# Editing a nanobody against a Clostridioides helix-turn-helix regulator

The target is a helix-turn-helix transcriptional regulator from Clostridioides, or possibly one domain of it. Its site combines a helical face, the adjoining loop and a partly hydrophobic loop near the C-terminus.

Target sequence: MKRGEKMNDIKRHKLYELRHKLGITQKNVAENAKISRSSYSLIESGRRNPSVTVAINISKALNVSLEDAFPDEIFFGKNVAI

Starting nanobody: QVQLQESGGGLVQAGGSLRLSCAASGTIFSPSVMGWYRQAPGKEREFVAAIFSDGSTNYADSVKGRFTISRDNAKNTVYLQMNSLKPEDTAVYYCAVRVPTGDPDFYDLYWGQGTQVTVSS

Modelled complex:
């Protein structure tokens, strides 16, 4: 993360809310989703887009459906190929 | 990097047809999903149609039976054939593409600049 980053880095606000409601860390979610903490941080901030598999695993780690964790994700839906 | 060039928008009377095109260029055109979203003034962007790497398609209920998505792999181009157009179809139509990255944790998303479709009654 370089100096001068835009003020609001939390682009996936739903992920932030869900994680804080459970009282767990980014590291905890990342471990359960089988990705690095840095990858999870990039996804939660909106800087990177998760693959479908990673998105499913994050949703499971947060105890919600894919649609609840990623309500506005582009081309997520039935029959999405990885 | 992938660049998307949309074409085929315009003004058409209700009941008419238009064919949108989206030509992809770049080092690798490696499609997992290609498709279209649209946004009318004052409304949220909405899904229209997608075509997946296995050739399967998905459509919004509002366009099923009227719109057909297809692709020409030789030209790296995706098309949206829009028939029986209604004033409610008036929107800016955006092409979007999901491509795999070198990291299986992520995908990259590319958008076109949009093309205006206006359907007059």
């Amino acid at each position: 993360m370089k100096r001068g980053e835009k003020m609001n880095d939390i682009k996936r606000h739903k992920l932030y809310e869900l994680r804080h409601k459970l009282g767990i860390t980014q590291k905890n979610v990342a471990e359960n989703a089988k990705i690095s903490r840095s990858s999870y941080s990039l996804i939660e901030s909106g800087r990177r887009n998760p693959s479908v598999t990673v998105a499913i695993n994050i949703s499971k780690a947060l105890n919600v459906s894919l649609e609840d964790a990623f309500p506005d994700e582009i081309f997520f839906g039935k029959n999405v190929a990885i | 990097q992938v660049q998307l060039q949309e074409s085929g928008g315009g003004l058409v009377q209700a009941g008419g047809s238009l064919r949108l095109s989206c030509a992809a260029s770049g080092t690798i055109f490696s499609p997992s999903v290609m498709g279209w979203y649209r946004q009318a003034p004052g409304k949220e962007r909405e899904f229209v149609a997608a075509i997946f790497s296995d050739g399967s398609t998905n459509y919004a209920d509002s366009v099923k039976g009227r719109f057909t998505i297809s692709r020409d792999n030789a030209k790296n181009t995706v098309y949206l054939q829009m028939n029986s157009l209604k004033p409610e179809d008036t929107a800016v139509y955006y092409c979007a593409v999901r491509v795999p990255t070198g990291d299986p944790d992520f995908y990259d998303l590319y958008w076109g600049q949009g093309t205006q479709v206006t359907v007059s009654s």

Residues are numbered sequentially along each chain, without an antibody numbering scheme. All structures and outcomes here were computed, so "stronger" and "weaker" reflect predictions and not measured affinities.

Initially, the binder's CDR3 ran along target N49 and S51, pairing backbone to backbone, and placed F106 against target S39, I43 and R48. Binder Y37, L109 and W111 met target I74, while binder R98 lay against target F76. Each round edited the parent, meaning the best design at that point.

## CDR1 and CDR3 along the target's loops

Round 1 combined S32L in CDR1 with A96G and Y107F in CDR3, and predicted binding was weaker. Position 32 stayed clear of the target, and G96 only grazed target F76. F107 kept the tyrosine's backbone bond to target N49 and spread its contact from S51 to N49, P50 and I74, but binder D105 lost its hydrogen bond to target S39. The wider contact brought no net gain, though no single edit could be blamed.

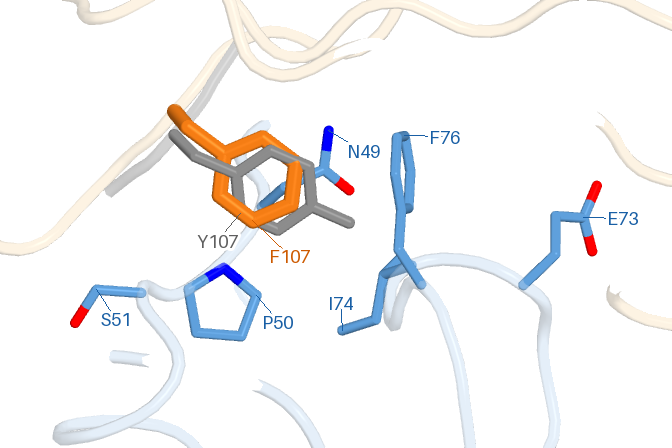
Y107F near target N49, P50, S51 and I74, with the old side chain gray, the new one orange and target residues blue. Here and below, any dashes link polar atoms that lie close in one sampled model; only those that persist from model to model count as bonds in the text.

Round 2 tried V33L and A96D, which came out far behind in the prediction. Neither original residue had touched the target consistently, yet the variant could not be placed reliably. A charge at the base of CDR3, near the target's hydrophobic loop, may have been costly.

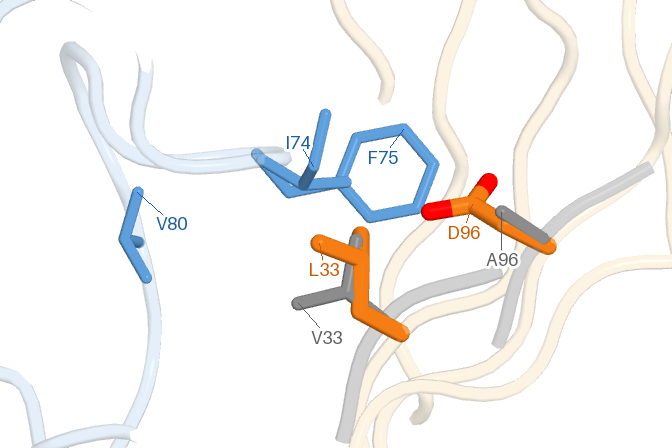
V33L and A96D overlaid on the parent's pose, near target I74, F75 and V80.

With V33D, R98M and T101D in round 3, the modelled interaction got stronger. D33 reached target F76, which the valine had not. M98 kept the arginine's contact with F76 and added I74, offering an uncharged chain to these hydrophobic target residues. In CDR3, D101 turned a glancing contact with target R48 into a salt bridge. The credit could not be divided here, and all three edits were carried forward.

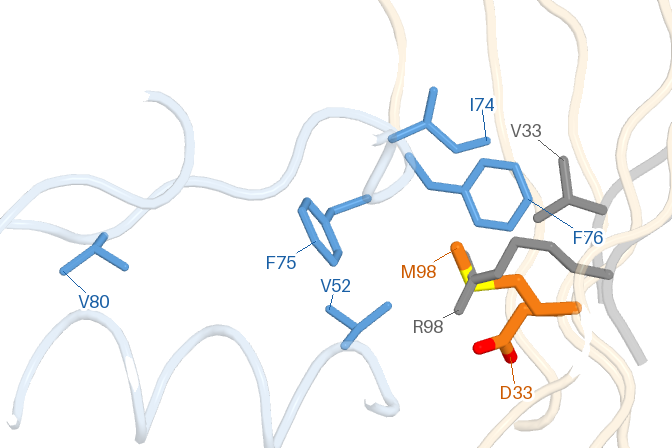
R98M and V33D beside target I74, F75 and F76.

Round 4 introduced P104A and Y107S in CDR3, giving a better predicted binder and a new parent. A104 made a backbone hydrogen bond to target S51, which the parent's proline had only brushed. S107 preserved the backbone pairing with target N49 and the contact with S51, so neither required a ring. Binder F106 also reached N49 and D108 hydrogen-bonded to it, while D105 settled against S39 and M98 left I74. Together, the edits may have let the loop seat more closely.

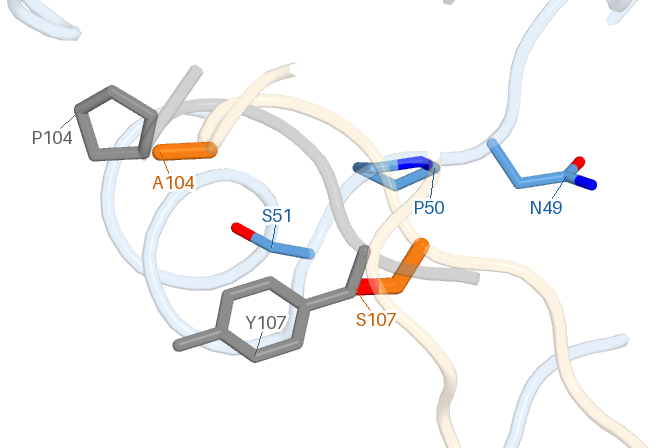
Y107S and P104A along target N49, P50 and S51.

## Around target F76 and R48

In round 5, the CDR2 edit F52W was predicted to weaken binding greatly. Like the phenylalanine, W52 lay against target F76 and K78, and it added a hydrogen bond to the F76 backbone. Binder D33 gained a salt bridge to K78, and S107 a bond to the target's P50 backbone. However, binder N58 lost its bond to the F76 backbone, and D108 its bond to N49. The larger ring perhaps disturbed an already close fit.

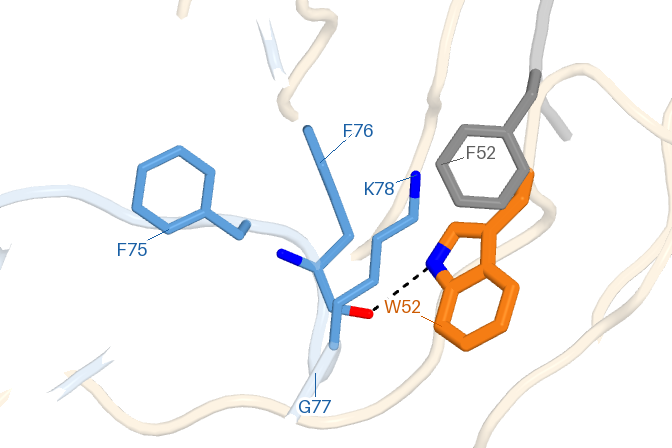
F52W next to target F76, G77 and K78.

Round 6 joined G35Q, F52W and D101E, and predicted binding was much weaker. No dependable complex emerged. In the parent, G35 in CDR1 sat at the edge of target F76, so glutamine may have crowded it, while E101 lengthened the partner of target R48. F52W alone had already incurred a large penalty, leaving the other edits' effects unclear.

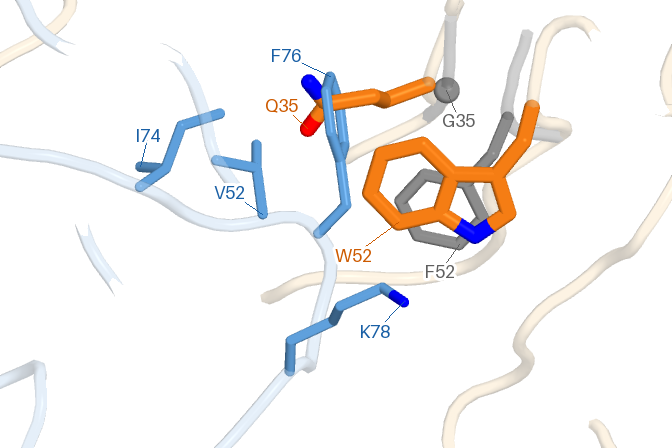
F52W and G35Q superimposed on the parent's pose, near target I74, F76 and K78.

D33G, D101S and F106Y made the round 7 variant a far poorer predicted binder. G33 gave up target F76, and S101 lost the salt bridge to R48. Y106 hydrogen-bonded to target S39 but no longer reached L42 or N49. The nanobody changed position, touching the target's N-terminus while framework Y37 and F47 came away from F76. Several parts of the interface had changed at once, obscuring the cause.

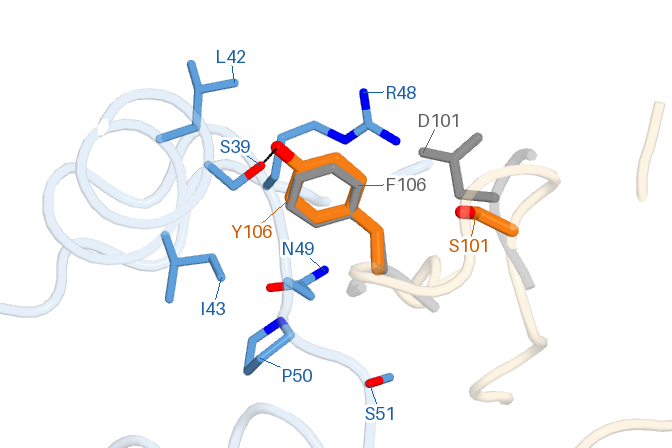
F106Y and D101S among target S39, L42, I43, R48 and N49.

Round 8 tested A96K alone, and the modelled interaction got much weaker. The parent's alanine rested against target F76. Lysine kept that contact and bonded to the target backbone at E73 and I74, but binder Y37 left I74, D105 left V54 and F106 left N49. A long, charged chain probably suited this hydrophobic spot poorly despite its new bonds.

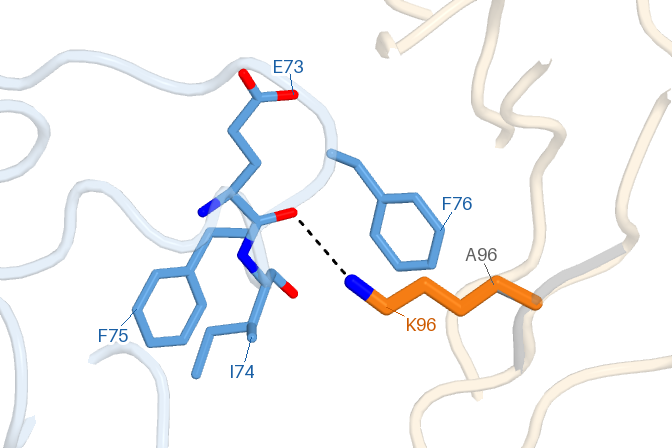
A96K near target E73, I74 and F76, with the old binder laid onto the new pose.

## CDR3 and the helical face

Round 9 paired D105Y with D108P and came out far behind in the prediction, without a trustworthy binding arrangement. D105 had touched target I35 and V54, hydrogen-bonded to S39 and paired with the S51 backbone, while D108 had bonded to N49. A bulky ring or a proline-constrained backbone could each have upset this stretch.

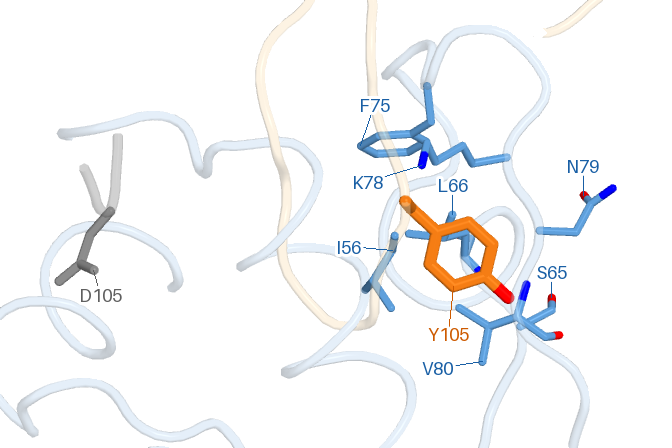
D105Y mapped onto the parent's pose, with target I56, F75, K78 and V80 drawn.

For F106Q, L109M and Y110N in round 10, predicted binding was much weaker, and the complex was too uncertain to read. F106 had covered target S39, L42, I43, R48 and N49. Binder L109 had rested on target I74, and Y110 had just skimmed G4. Losing the ring's broad contact was a plausible but unisolated cause.

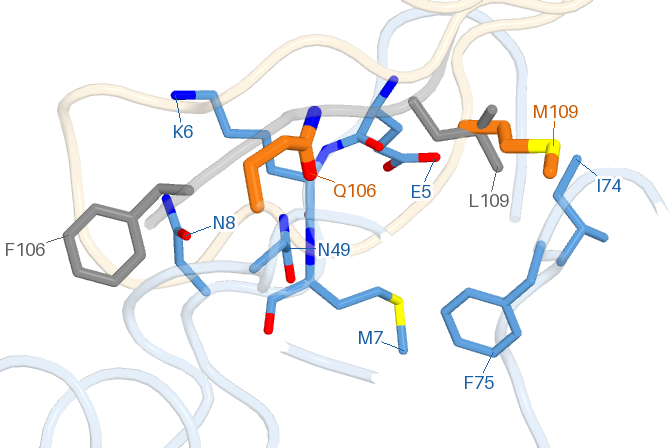
F106Q and L109M overlaid on the parent's pose, near target M7, N49 and I74.

Round 11 made the single edit P100S, which was predicted to strengthen binding and was kept. Neither proline nor serine had a lasting contact with the target, and the only change elsewhere was that binder D105 left target V54. The contacts did not explain the gain, although serine may have relaxed CDR3.

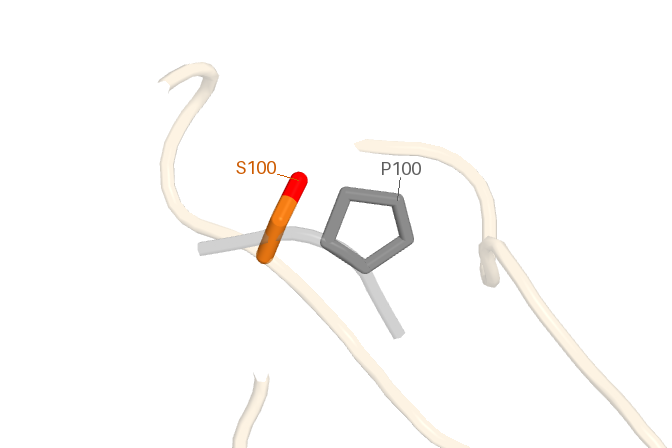
P100S, with no target residue close enough to be drawn.

F106H, in round 12, produced a much poorer predicted binder. Histidine kept most of the phenylalanine's neighbours but lost target L42. Binder D105 regained V54 while losing its contact and hydrogen bond with S39. This patch appeared to favor a larger, nonpolar ring, which may also have held D105 in place.

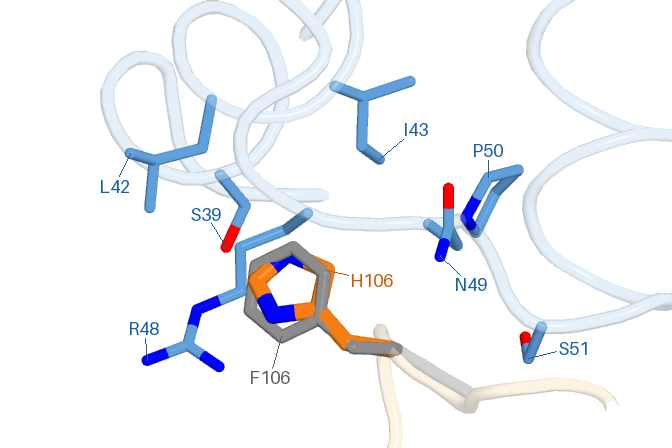
F106H against target S39, L42, I43, R48 and N49.

Round 13 restored the original threonine through D101T, and the modelled interaction got weaker. The salt bridge to target R48 dwindled to a faint touch, with no other contact changing. This isolated one of the round 3 edits and suggested that the negative charge was useful.

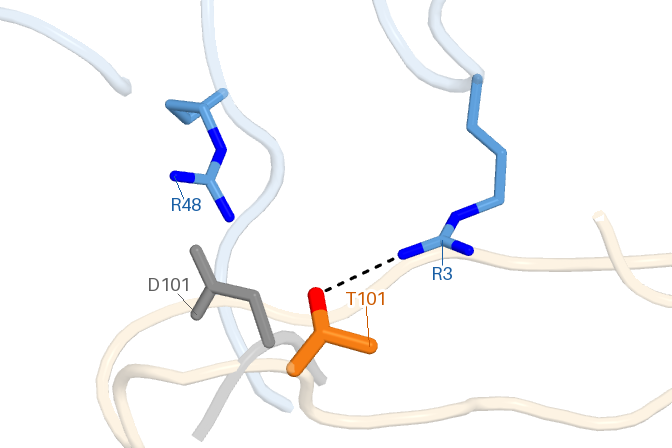
D101T with target R3 and R48.

Round 14 brought together D33W, N58S and F106Q, which were predicted to weaken binding sharply. No credible placement was found. The edits put bulk beside target F76, shortened the CDR2 side chain that had bonded to the F76 and G77 backbone, and removed the ring from the helical face. Any of these could have mattered.

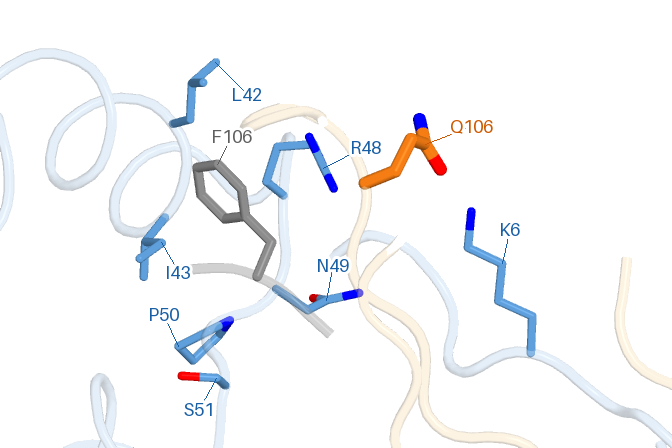
F106Q superimposed on the parent's pose, near target L42, I43, R48 and N49.

In round 15, F106H with Y110S came out far behind in the prediction. Position 110 was away from the target before and after, while H106 retained only target R48. Binder D103 replaced D101 as that arginine's salt-bridge partner, D105 lost packing against S39, and D108 lost its bond to N49. As with F106H alone, the loop's contacts seemed to depend on phenylalanine.

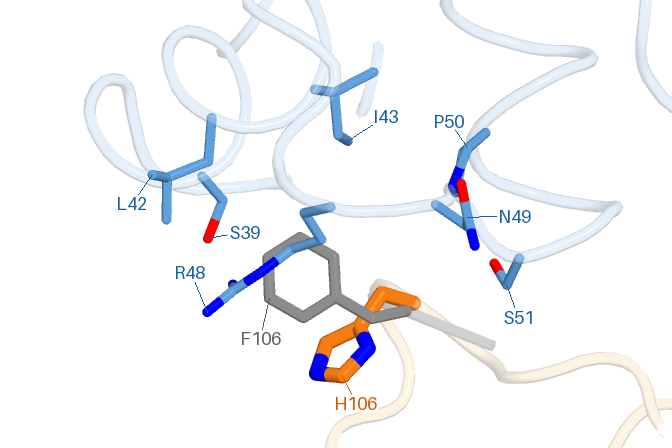
F106H shown with target S39, L42, I43 and R48.

After D105P and Y110E in round 16, predicted binding was far weaker, and the binder's position remained unresolved. Y110 had offered no regular target contact. Proline at 105, however, lacked both the carboxylate suited to target S39 and a backbone NH, which might have compromised the pairing with S51.

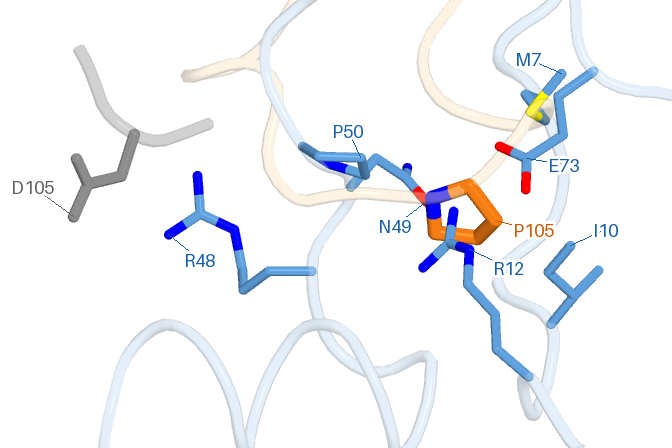
D105P mapped onto the parent's pose, near target R48, N49 and P50.

## CDR2 and the flanks of CDR3

Round 17 combined N58Q, V97L and M98I, and the modelled interaction got much weaker. Q58 kept the asparagine's bond to the target's G77 backbone but lost the one to F76, perhaps because it was too long. L97 still only grazed F76, and I98 lay against it as methionine had. Binder S107 gained a bond to the P50 backbone as D108 lost its bond to N49. The edits' individual costs remained unknown.

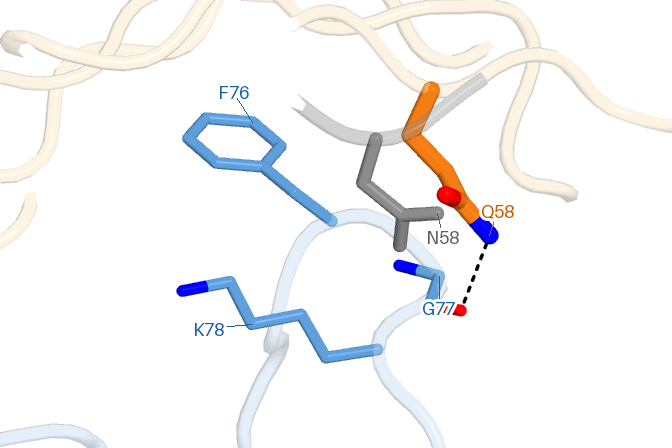
N58Q beside target F76, G77 and K78.

Round 18 applied F52Y, D105E and F106N, yielding a far poorer predicted binder that sat differently on the target. Y52 traded packing against target F76 for a bond to its backbone. E105 still reached I35 and S39 and formed a salt bridge with R48, but lost the backbone pairing with S51. N106 touched only R48. The binder's N58 bond to F76, D101 salt bridge and D108 bond to N49 also disappeared, so the new polar contacts apparently could not compensate.

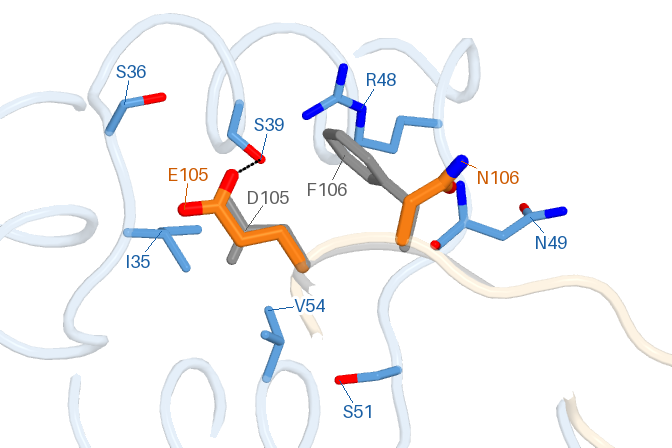
D105E and F106N near target I35, S39, R48 and S51.

Round 19 tested L109F, and predicted binding was much weaker. Both side chains rested on target I74, so the ring found no new partner. As in rounds 5 and 17, binder D108 lost its bond to target N49 while S107 gained one to the P50 backbone. Extra bulk may have nudged CDR3, though these modest changes did not fully explain the large penalty.

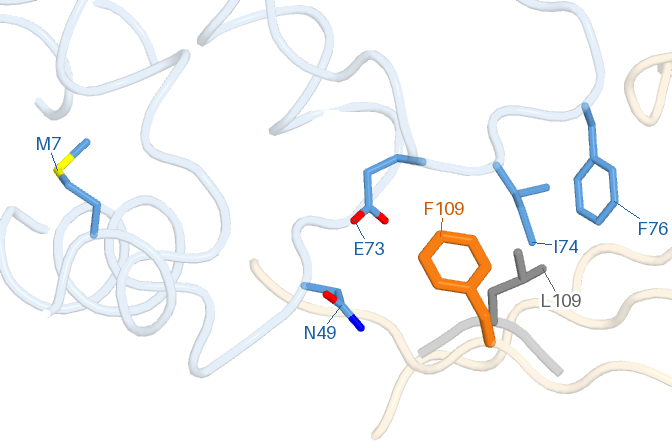
L109F near target N49, I74 and F76.

## The complex as a whole

The best design came from round 11 and carried V33D, R98M, P100S, T101D, P104A and Y107S. Its predicted binding was far stronger than the starting nanobody's, and its interface was modelled with confidence.

Final nanobody: QVQLQESGGGLVQAGGSLRLSCAASGTIFSPSDMGWYRQAPGKEREFVAAIFSDGSTNYADSVKGRFTISRDNAKNTVYLQMNSLKPEDTAVYYCAVMVSDGDADFSDLYWGQGTQVTVSS

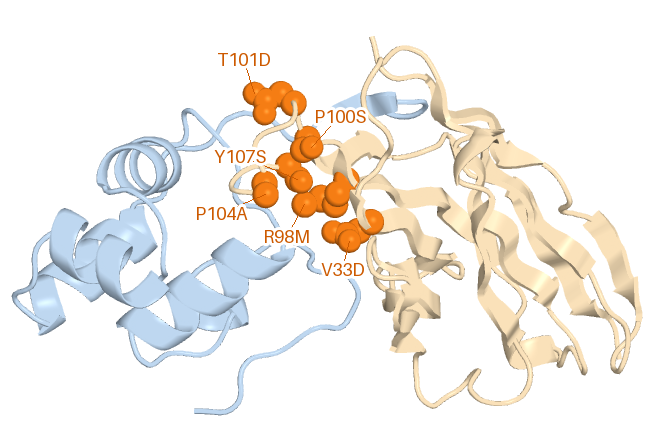
The whole final complex, with the target pale blue, the binder pale orange and side chains that differ from the start as orange spheres.

## What this target wants from a binder

Around target F76, the predictions favored a close-fitting, largely hydrophobic pocket, formed by binder D33, Y37, F47, A50, F52, A96 and M98. Binder Y37 and N58 supplied hydrogen bonds to that loop's backbone, and Y37, L109 and W111 covered target I74. Single edits favored alanine over lysine at 96, phenylalanine over tryptophan at 52, and leucine over phenylalanine at 109.

On the helical face, they favored phenylalanine at binder 106 against target L42 and I43, with aspartate at 101 opposite R48. The leading design also kept D105 bonded to target S39, and D108 to N49. Small residues at 104 and 107, tested together, suited the backbone pairing along target N49 and S51, and serine was preferred to proline at 100.

The predictions argued against extra bulk around target F76 and I74, a more polar residue at 106, and loss of the charge at 101. Replacing D105 or N58 also fared badly, though only in combined edits. New hydrogen bonds were no guarantee of stronger predicted binding when established contacts were lost with them.